The target, a DUF4176 domain-containing protein, posed a problem of mixed chemistry. Its site combined an acidic loop, strands with exposed backbone and hydrophobic side chains, and a helical patch rich in aromatic rings. A nanobody had to complement all three with its CDR1 and CDR3 loops. All structures and binding effects described here came from computation, not from measurement.

Target sequence: MNNKKLLPLGSIIYLQEGTQKLMIVGRGVIFDDEETGEQVFADYMGVLYPLGLQTESTIFFQHENIDKVVFEGYSDEEEDRFLEIYNTWTKTLTVPRKVIK

Starting nanobody: QVQLQESGGGLVQPGGSLRLSCAASGFTFSKFNMYWVRQAPEKGLEWVSTIKAKDGTTYYKDSVKGRFTVSRDNAKNTLYLQMNSLKPEDAAQYYCAKRQRIYIALFGTKIELMYRGQGTQVTVSS

Modelled complex:
Amino acid sequence: MNNKKLLPLGSIIYLQEGTQKLMIVGRGVIFDDEETGEQVFADYMGVLYPLGLQTESTIFFQHENIDKVVFEGYSDEEEDRFLEIYNTWTKTLTVPRKVIK
Amino acid sequence: QVQLQESGGGLVQPGGSLRLSCAASGFTFSKFNMYWVRQAPEKGLEWVSTIKAKDGTTYYKDSVKGRFTVSRDNAKNTLYLQMNSLKPEDAAQYYCAKRQRIYIALFGTKIELMYRGQGTQVTVSS
Repeated sequence: MNNKKLLPLGSIIYLQEGTQKLMIVGRGVIFDDEETGEQVFADYMGVLYPLGLQTESTIFFQHENIDKVVFEGYSDEEEDRFLEIYNTWTKTLTVPRKVIK
Repeated sequence: QVQLQESGGGLVQPGGSLRLSCAASGFTFSKFNMYWVRQAPEKGLEWVSTIKAKDGTTYYKDSVKGRFTVSRDNAKNTLYLQMNSLKPEDAAQYYCAKRQRIYIALFGTKIELMYRGQGTQVTVSS
């Protein structure tokens, strides 16, 4: 029950030890781990701000990897509904979370 | 960071041979399927060959079967393409590729990204 406040799409953040801003463009992603080849889970998929989506430049990270929130994205009643569904759904995940250092 | 660097292209006569290499880094090479794709002028990107990580099984586009052989050396993080009996229609920029699949799980959305290098030019002329 630890990641209860997922940031909205469009939020701009810094990662721990990161010097470049990222924009959150995806949430709840399963992808292939570069080290193991197995499927893993990340809270967020980000792109470099202000460049946007570029091939091979997407970055996956967890909520706990965020150092600073520069801008919190748009949120309304639909976001609140999404978070309820998301939190319930994540309890059913069998894919391990990616450990990001 | 995933990096792929192709080499071994050049100019050959029809019927000639070339061996392409691809040096890979930034991921555990032995765990991932690898691909060769090519792009000729005025054409889109075309799949050429696949070699699977699990068992080394190889697959080829019909037009290159029997002429091209894909292989890998996991100890050297290197992918190879042996091209024999080259034809003018094989002339293209050749890329090695690694696929990254992304699944936005709650909505069932599937996105595929292709990591590739800058490529190596194969020119076939008489």

Residues are numbered sequentially along each chain, not by an antibody scheme. Each variant was made from the best design so far, called the template, and compared with it.

## Variant 1: positions 31 and 32

The binder received asparagine in place of Lys31 and serine in place of Phe32, both in CDR1. The lysine had rested against target Thr36, and the phenylalanine against target Glu34 and Gly37. This variant was predicted to underperform the template. It could not be placed reliably on the target, and the loss could not be assigned to either mutation alone.

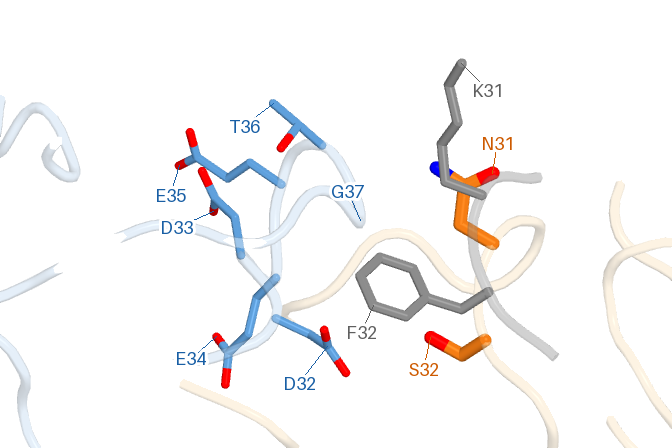
Asparagine for Lys31 and serine for Phe32 beside target Asp32 through Gly37, with old side chains gray, new ones orange and target residues blue. These views use one predicted model apiece and draw its polar contacts as dashes; the description keeps to bonds found in a majority of the models.

## Variant 2: position 101

Lysine stood in place of Arg101, a CDR3 residue that had formed a salt bridge with target Asp32. The computed verdict was essentially unchanged binding, and the template was kept. The lysine only grazed target Ile30, Phe31 and Asp32, suggesting that the bridge mattered little, at least while a positive charge remained nearby.

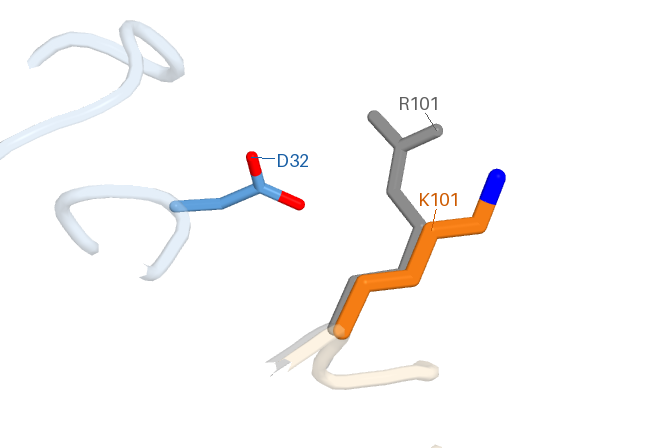
Lysine in place of Arg101, with target Asp32.

## Variant 3: position 106

Threonine went in place of CDR3 Leu106, which had nestled among Phe82, Ile85, Tyr86 and Trp89 of the target's helical patch. The mutation was predicted to make the binder stick less tightly. No dependable complex emerged, but a smaller side chain bearing a hydroxyl probably suited this hydrophobic surface poorly.

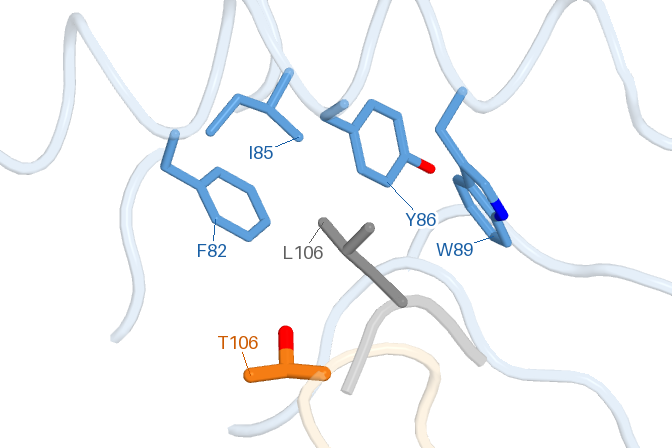
Threonine in place of Leu106, laid onto the template's pose, with target Phe82, Ile85, Tyr86 and Trp89.

## Variant 4: positions 99 and 104

CDR3 received isoleucine in place of Arg99 and phenylalanine in place of Ile104. The old residues had only brushed the target, the first at Asp32 and the second at Arg27, Gly28 and Val29. The binder bearing both mutations outperformed the template in the prediction and replaced it.

Ile99 made no lasting contact, whereas Phe104 lay against target Gly26, Val29 and Met45. Elsewhere, binder Phe32 reached target Asp32 and binder Leu113 reached target Thr58, while binder Gln100 lost its hydrogen bond to the target Asp32 backbone. The larger ring plausibly filled space over the strands, although neither mutation was tested alone.

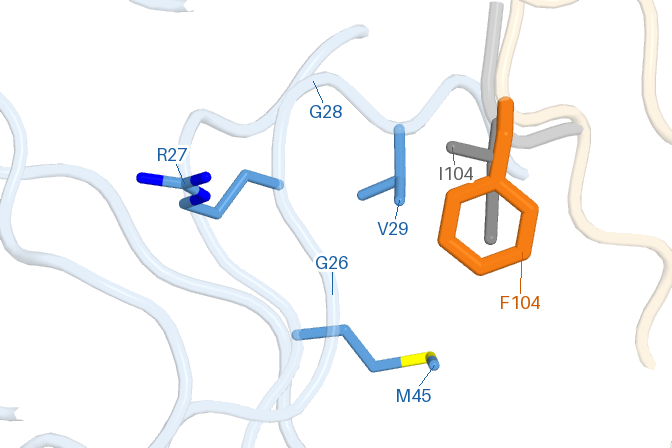
Phenylalanine in place of Ile104, with target Gly26 through Val29 and Met45.

## Variant 5: positions 32 and 106

This binder carried asparagine in place of Phe32 and methionine in place of Leu106. The ring had touched target Asp32, Glu34 and Gly37, and the leucine the helical patch. The predicted verdict was greatly reduced binding. No trustworthy structure was obtained, though packing may have suffered in both places.

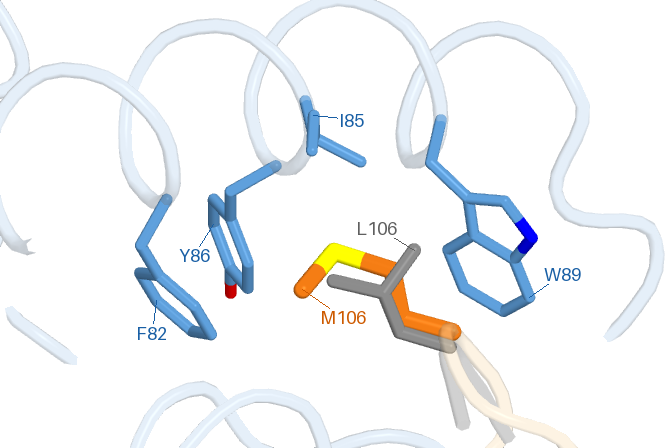
Methionine in place of Leu106, with target Phe82, Ile85, Tyr86 and Trp89.

## Variant 6: position 106

Isoleucine in place of binder Leu106 moved the branch point of the side chain that met target Phe82, Ile85, Tyr86 and Trp89. The binder was predicted to stick more tightly and became the template. Ile106 kept the three aromatic partners but no longer packed against Ile85. The contacts alone did not explain the gain; branching nearer the backbone may have steadied the loop or improved the fit.

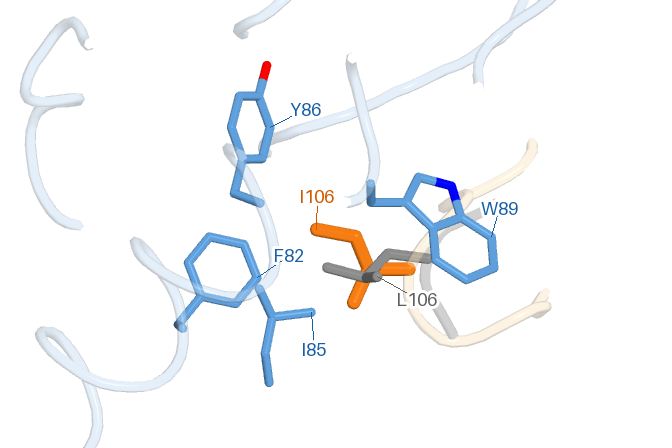
Isoleucine in place of Leu106, with target Phe82, Ile85, Tyr86 and Trp89.

## Variant 7: positions 31 and 32

CDR1 received serine in place of Lys31, the neighbor of target Thr36, and methionine in place of Phe32, the neighbor of target Asp32, Glu34 and Gly37. This binder was predicted to fall far short of the template.

Ser31 kept the Thr36 contact and hydrogen-bonded to the target Glu35 backbone, while Met32 retained only Glu34. Binder Lys98 gained a salt bridge to that glutamate, but binder Phe27 lost contact with it, and binder Thr28 lost its hydrogen bonds to the loop's backbone. The new polar contacts apparently could not replace the original CDR1 arrangement.

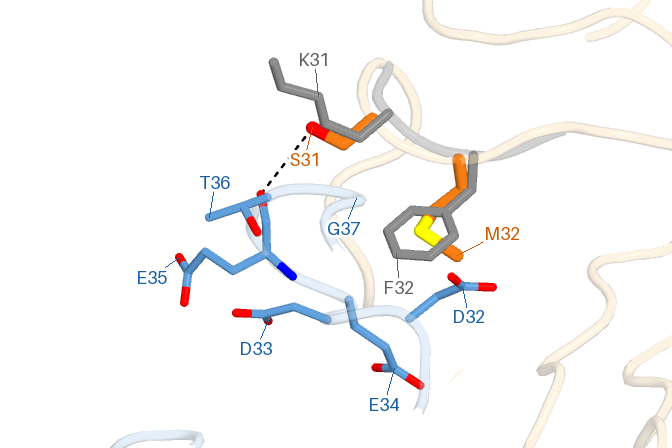
Serine for Lys31 and methionine for Phe32, with target Asp32 through Gly37.

## Variant 8: position 32

Aspartate went in place of binder Phe32, removing the ring from target Asp32, Glu34 and Gly37. The computed verdict was a large loss of binding. The variant found no convincing position on the target, probably because it both gave up packing and brought a negative charge to an acidic loop.

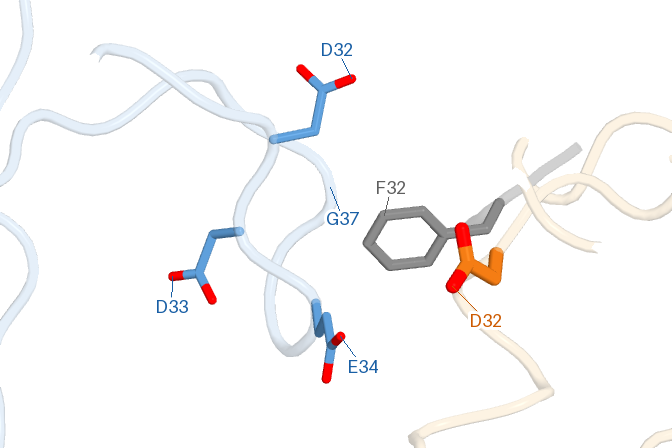
Aspartate in place of binder Phe32, with target Asp32, Asp33, Glu34 and Gly37.

## Variant 9: position 115

Tryptophan stood in place of CDR3 Tyr115, which had leaned on target Glu56 and hydrogen-bonded to target Thr58. The modelled binder held on less tightly. Trp115 touched target Thr55 and Glu56 but lacked the hydrogen bond, and binder Gln100 and Leu113 parted from target Phe60 and Thr58, respectively. The bulkier ring may have displaced its neighbors.

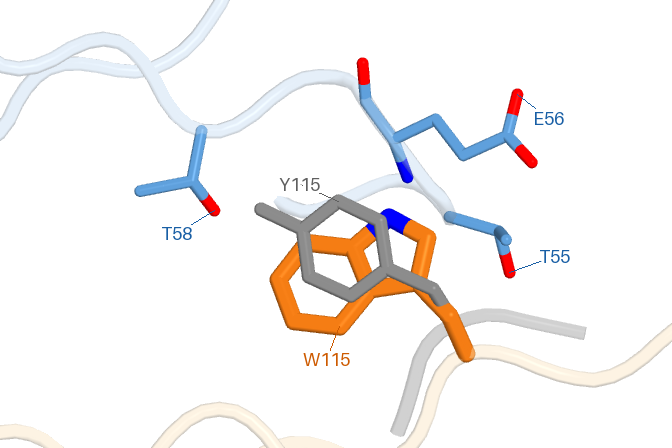
Tryptophan in place of Tyr115, with target Thr55, Glu56 and Thr58.

## Variant 10: positions 100 and 106

CDR3 received serine in place of Gln100, which had touched target Phe60, and phenylalanine in place of Ile106, which had touched target Phe82, Tyr86 and Trp89. The variant was predicted to underperform the template by a wide margin.

Ser100 only skimmed target Asp32 and Glu34, while Phe106 added target Ile85 to its partners. Binder Lys98 gained a salt bridge to target Glu34 and binder Ala105 met target Ile30, but binder Phe27 and Leu113 lost their packing. Either the missing Phe60 contact or an oversized ring could have been responsible.

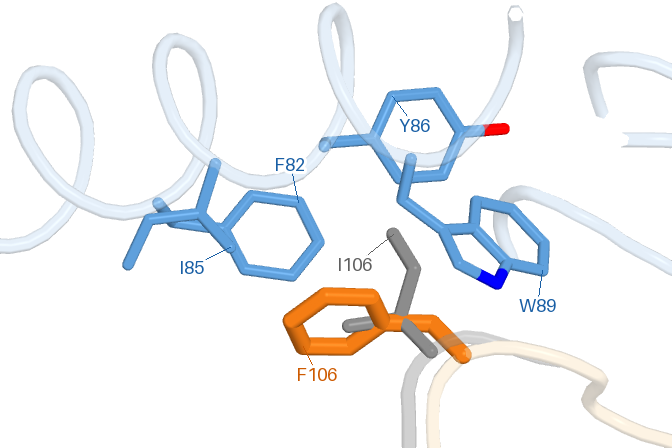
Phenylalanine in place of Ile106, with target Phe82, Ile85, Tyr86 and Trp89.

## Variant 11: position 113

Valine went in place of CDR3 Leu113, which had rested on target Thr58. The predicted verdict was reduced binding. Val113 made no persistent contact with the target, presumably because it was one carbon too short to reach.

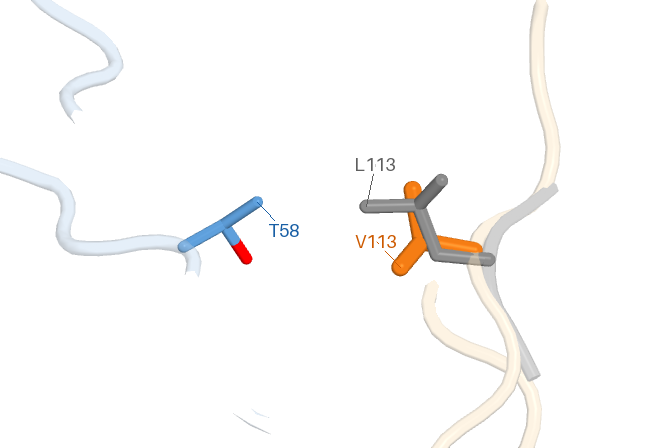
Valine in place of Leu113, with target Thr58.

## Variant 12: positions 27 and 106

The binder carried tyrosine in place of CDR1 Phe27, beside target Glu34, and tryptophan in place of Ile106, beside target Phe82, Tyr86 and Trp89. Together they were predicted to loosen its hold. Tyr27 kept its contact, but Trp106 lost Tyr86, and binder Phe107 left target Phe82. This pointed to crowding by the indole, without excluding an effect of the tyrosine.

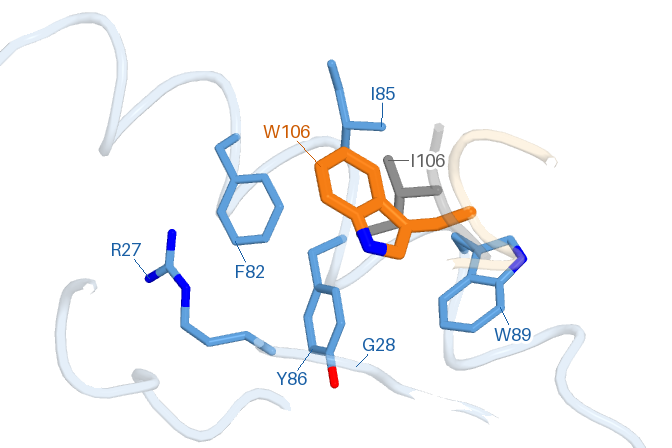
Tryptophan in place of Ile106, with target Arg27, Gly28, Phe82, Ile85, Tyr86 and Trp89.

## Variant 13: position 32

Proline stood in place of binder Phe32, which had lain against target Asp32, Glu34 and Gly37. In the prediction, this binder performed far below the template. Pro32 had no stable partner, and binder Thr28, Gln100 and Phe104 lost their packing against target Glu35, Phe60 and Met45, respectively. Removing the aromatic ring while constraining the backbone seemed to disturb both binding loops.

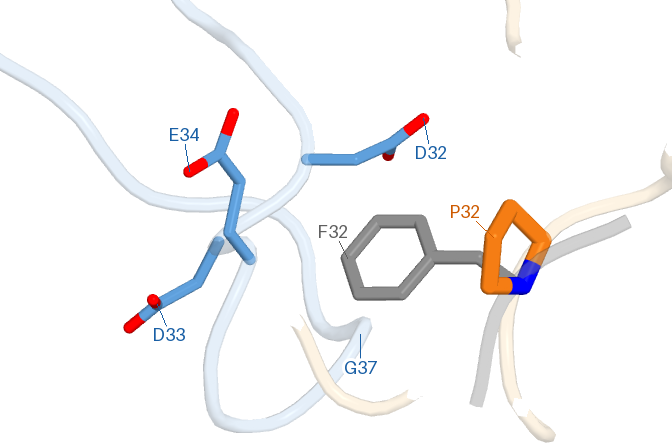
Proline in place of binder Phe32, with target Asp32, Asp33, Glu34 and Gly37.

## Variant 14: positions 104 and 106

CDR3 received isoleucine in place of Phe104, which had covered target Val29 and Met45, and lysine in place of Ile106, which had met the target's helical aromatics. The computed verdict was sharply reduced binding. No reliable complex was obtained; lost strand coverage and the cost of burying a charge were both plausible causes.

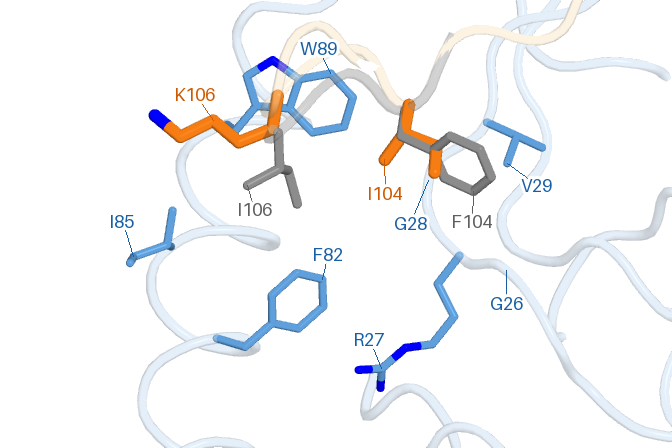
Isoleucine for Phe104 and lysine for Ile106, with target Gly26 through Val29, Phe82, Ile85 and Trp89.

## Variant 15: position 31

Histidine went in place of binder Lys31, which had touched target Thr36. The binder was predicted to stick less tightly. His31 kept that contact and added hydrogen bonds to the backbone of target Glu35 and Thr36, while binder Gln100 left target Phe60. Lysine's positive charge may have been worth more near the acidic loop than the bonds of a mostly neutral histidine.

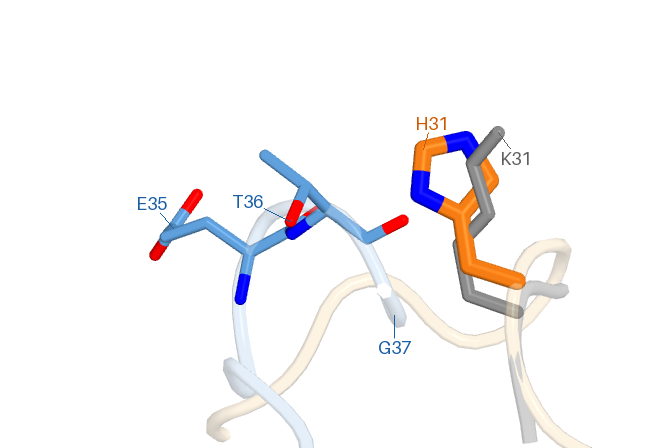
Histidine in place of Lys31, with target Glu35, Thr36 and Gly37.

## Variant 16: positions 103 and 107

CDR3 received phenylalanine in place of Tyr103, which had met target Ile30 through packing and a backbone hydrogen bond, and leucine in place of Phe107, which had touched target Phe82. This binder was predicted to perform like the template and was not carried forward. Phe103 preserved both interactions, so the hydroxyl appeared dispensable. Leu107 made no steady contact, suggesting that the old ring contributed little, unless the mutations offset each other.

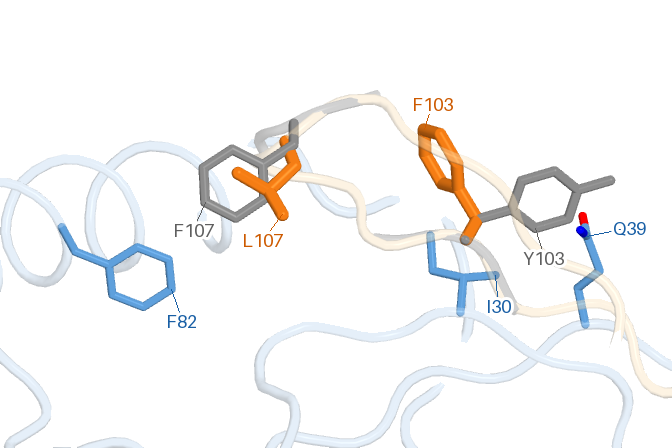
Phenylalanine for Tyr103 and leucine for Phe107, with target Ile30, Gln39 and Phe82.

## Variant 17: position 105

Proline stood in place of CDR3 Ala105, which in the template touched target Trp89. The predicted verdict was improved binding, and the variant became the template. Pro105 lay against both target Ile30 and Trp89. Its ring probably filled space between strand and helix, and may also have stiffened the loop in its bound shape.

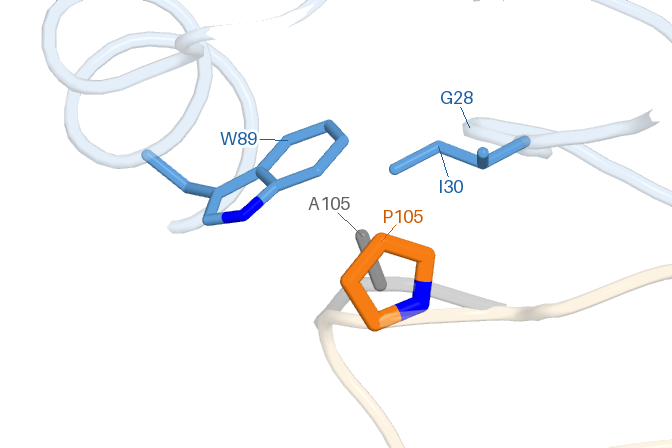
Proline in place of Ala105, with target Gly28, Ile30 and Trp89.

## Variant 18: positions 31 and 106

The binder carried asparagine in place of Lys31, next to target Thr36, and aspartate in place of Ile106, next to target Phe82, Tyr86 and Trp89. The pair was predicted to make it stick far less tightly. No credible bound structure resulted. A carboxylate among aromatic rings was a likely penalty, though the lost lysine may also have mattered.

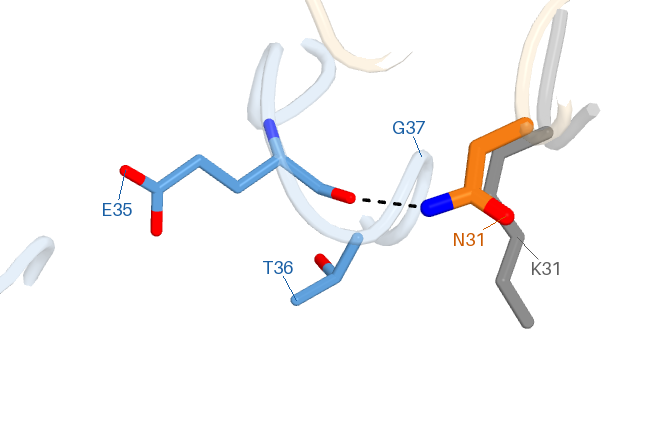
Asparagine in place of Lys31, with target Glu35, Thr36 and Gly37.

## What the predictions favored

The best design was variant 17, which carried Ile99, Phe104, Pro105 and Ile106. Its predicted binding was far better than that of the starting nanobody, and its interface was modelled with moderate confidence.

Final nanobody: QVQLQESGGGLVQPGGSLRLSCAASGFTFSKFNMYWVRQAPEKGLEWVSTIKAKDGTTYYKDSVKGRFTVSRDNAKNTLYLQMNSLKPEDAAQYYCAKIQRIYFPIFGTKIELMYRGQGTQVTVSS

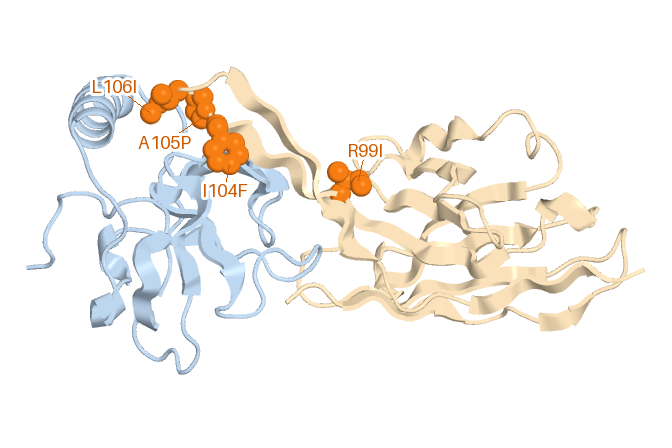
The whole final complex, with the target pale blue, the binder pale orange and side chains that differ from the start as orange spheres.

Across the target's strands and helical patch, the predictions favored a hydrophobic stretch of CDR3. Binder Ile102 covered target Val29, Met45 and Phe60, while tyrosine or phenylalanine at 103 paired its backbone with target Ile30. Phenylalanine at 104 was favored, though only introduced together with Ile99, and proline surpassed alanine at 105. Position 106 did best with a compact, branched hydrocarbon, isoleucine ahead of leucine. Threonine there was unfavorable, as was every double mutant with methionine, an aromatic ring or a charge at that position.

At the acidic loop, the predictions favored keeping the binder's Phe32 ring, its positive Lys31 and the hydrogen bonds of Thr28, and avoiding aspartate or proline at 32. Near target Glu56 and Thr58, they preferred the reach of binder Leu113 to valine and Tyr115 to the larger tryptophan. Binder positions 101 and 107 appeared more tolerant. Added bulk or extra hydrogen bonds brought no predicted gain when the surrounding fit was lost.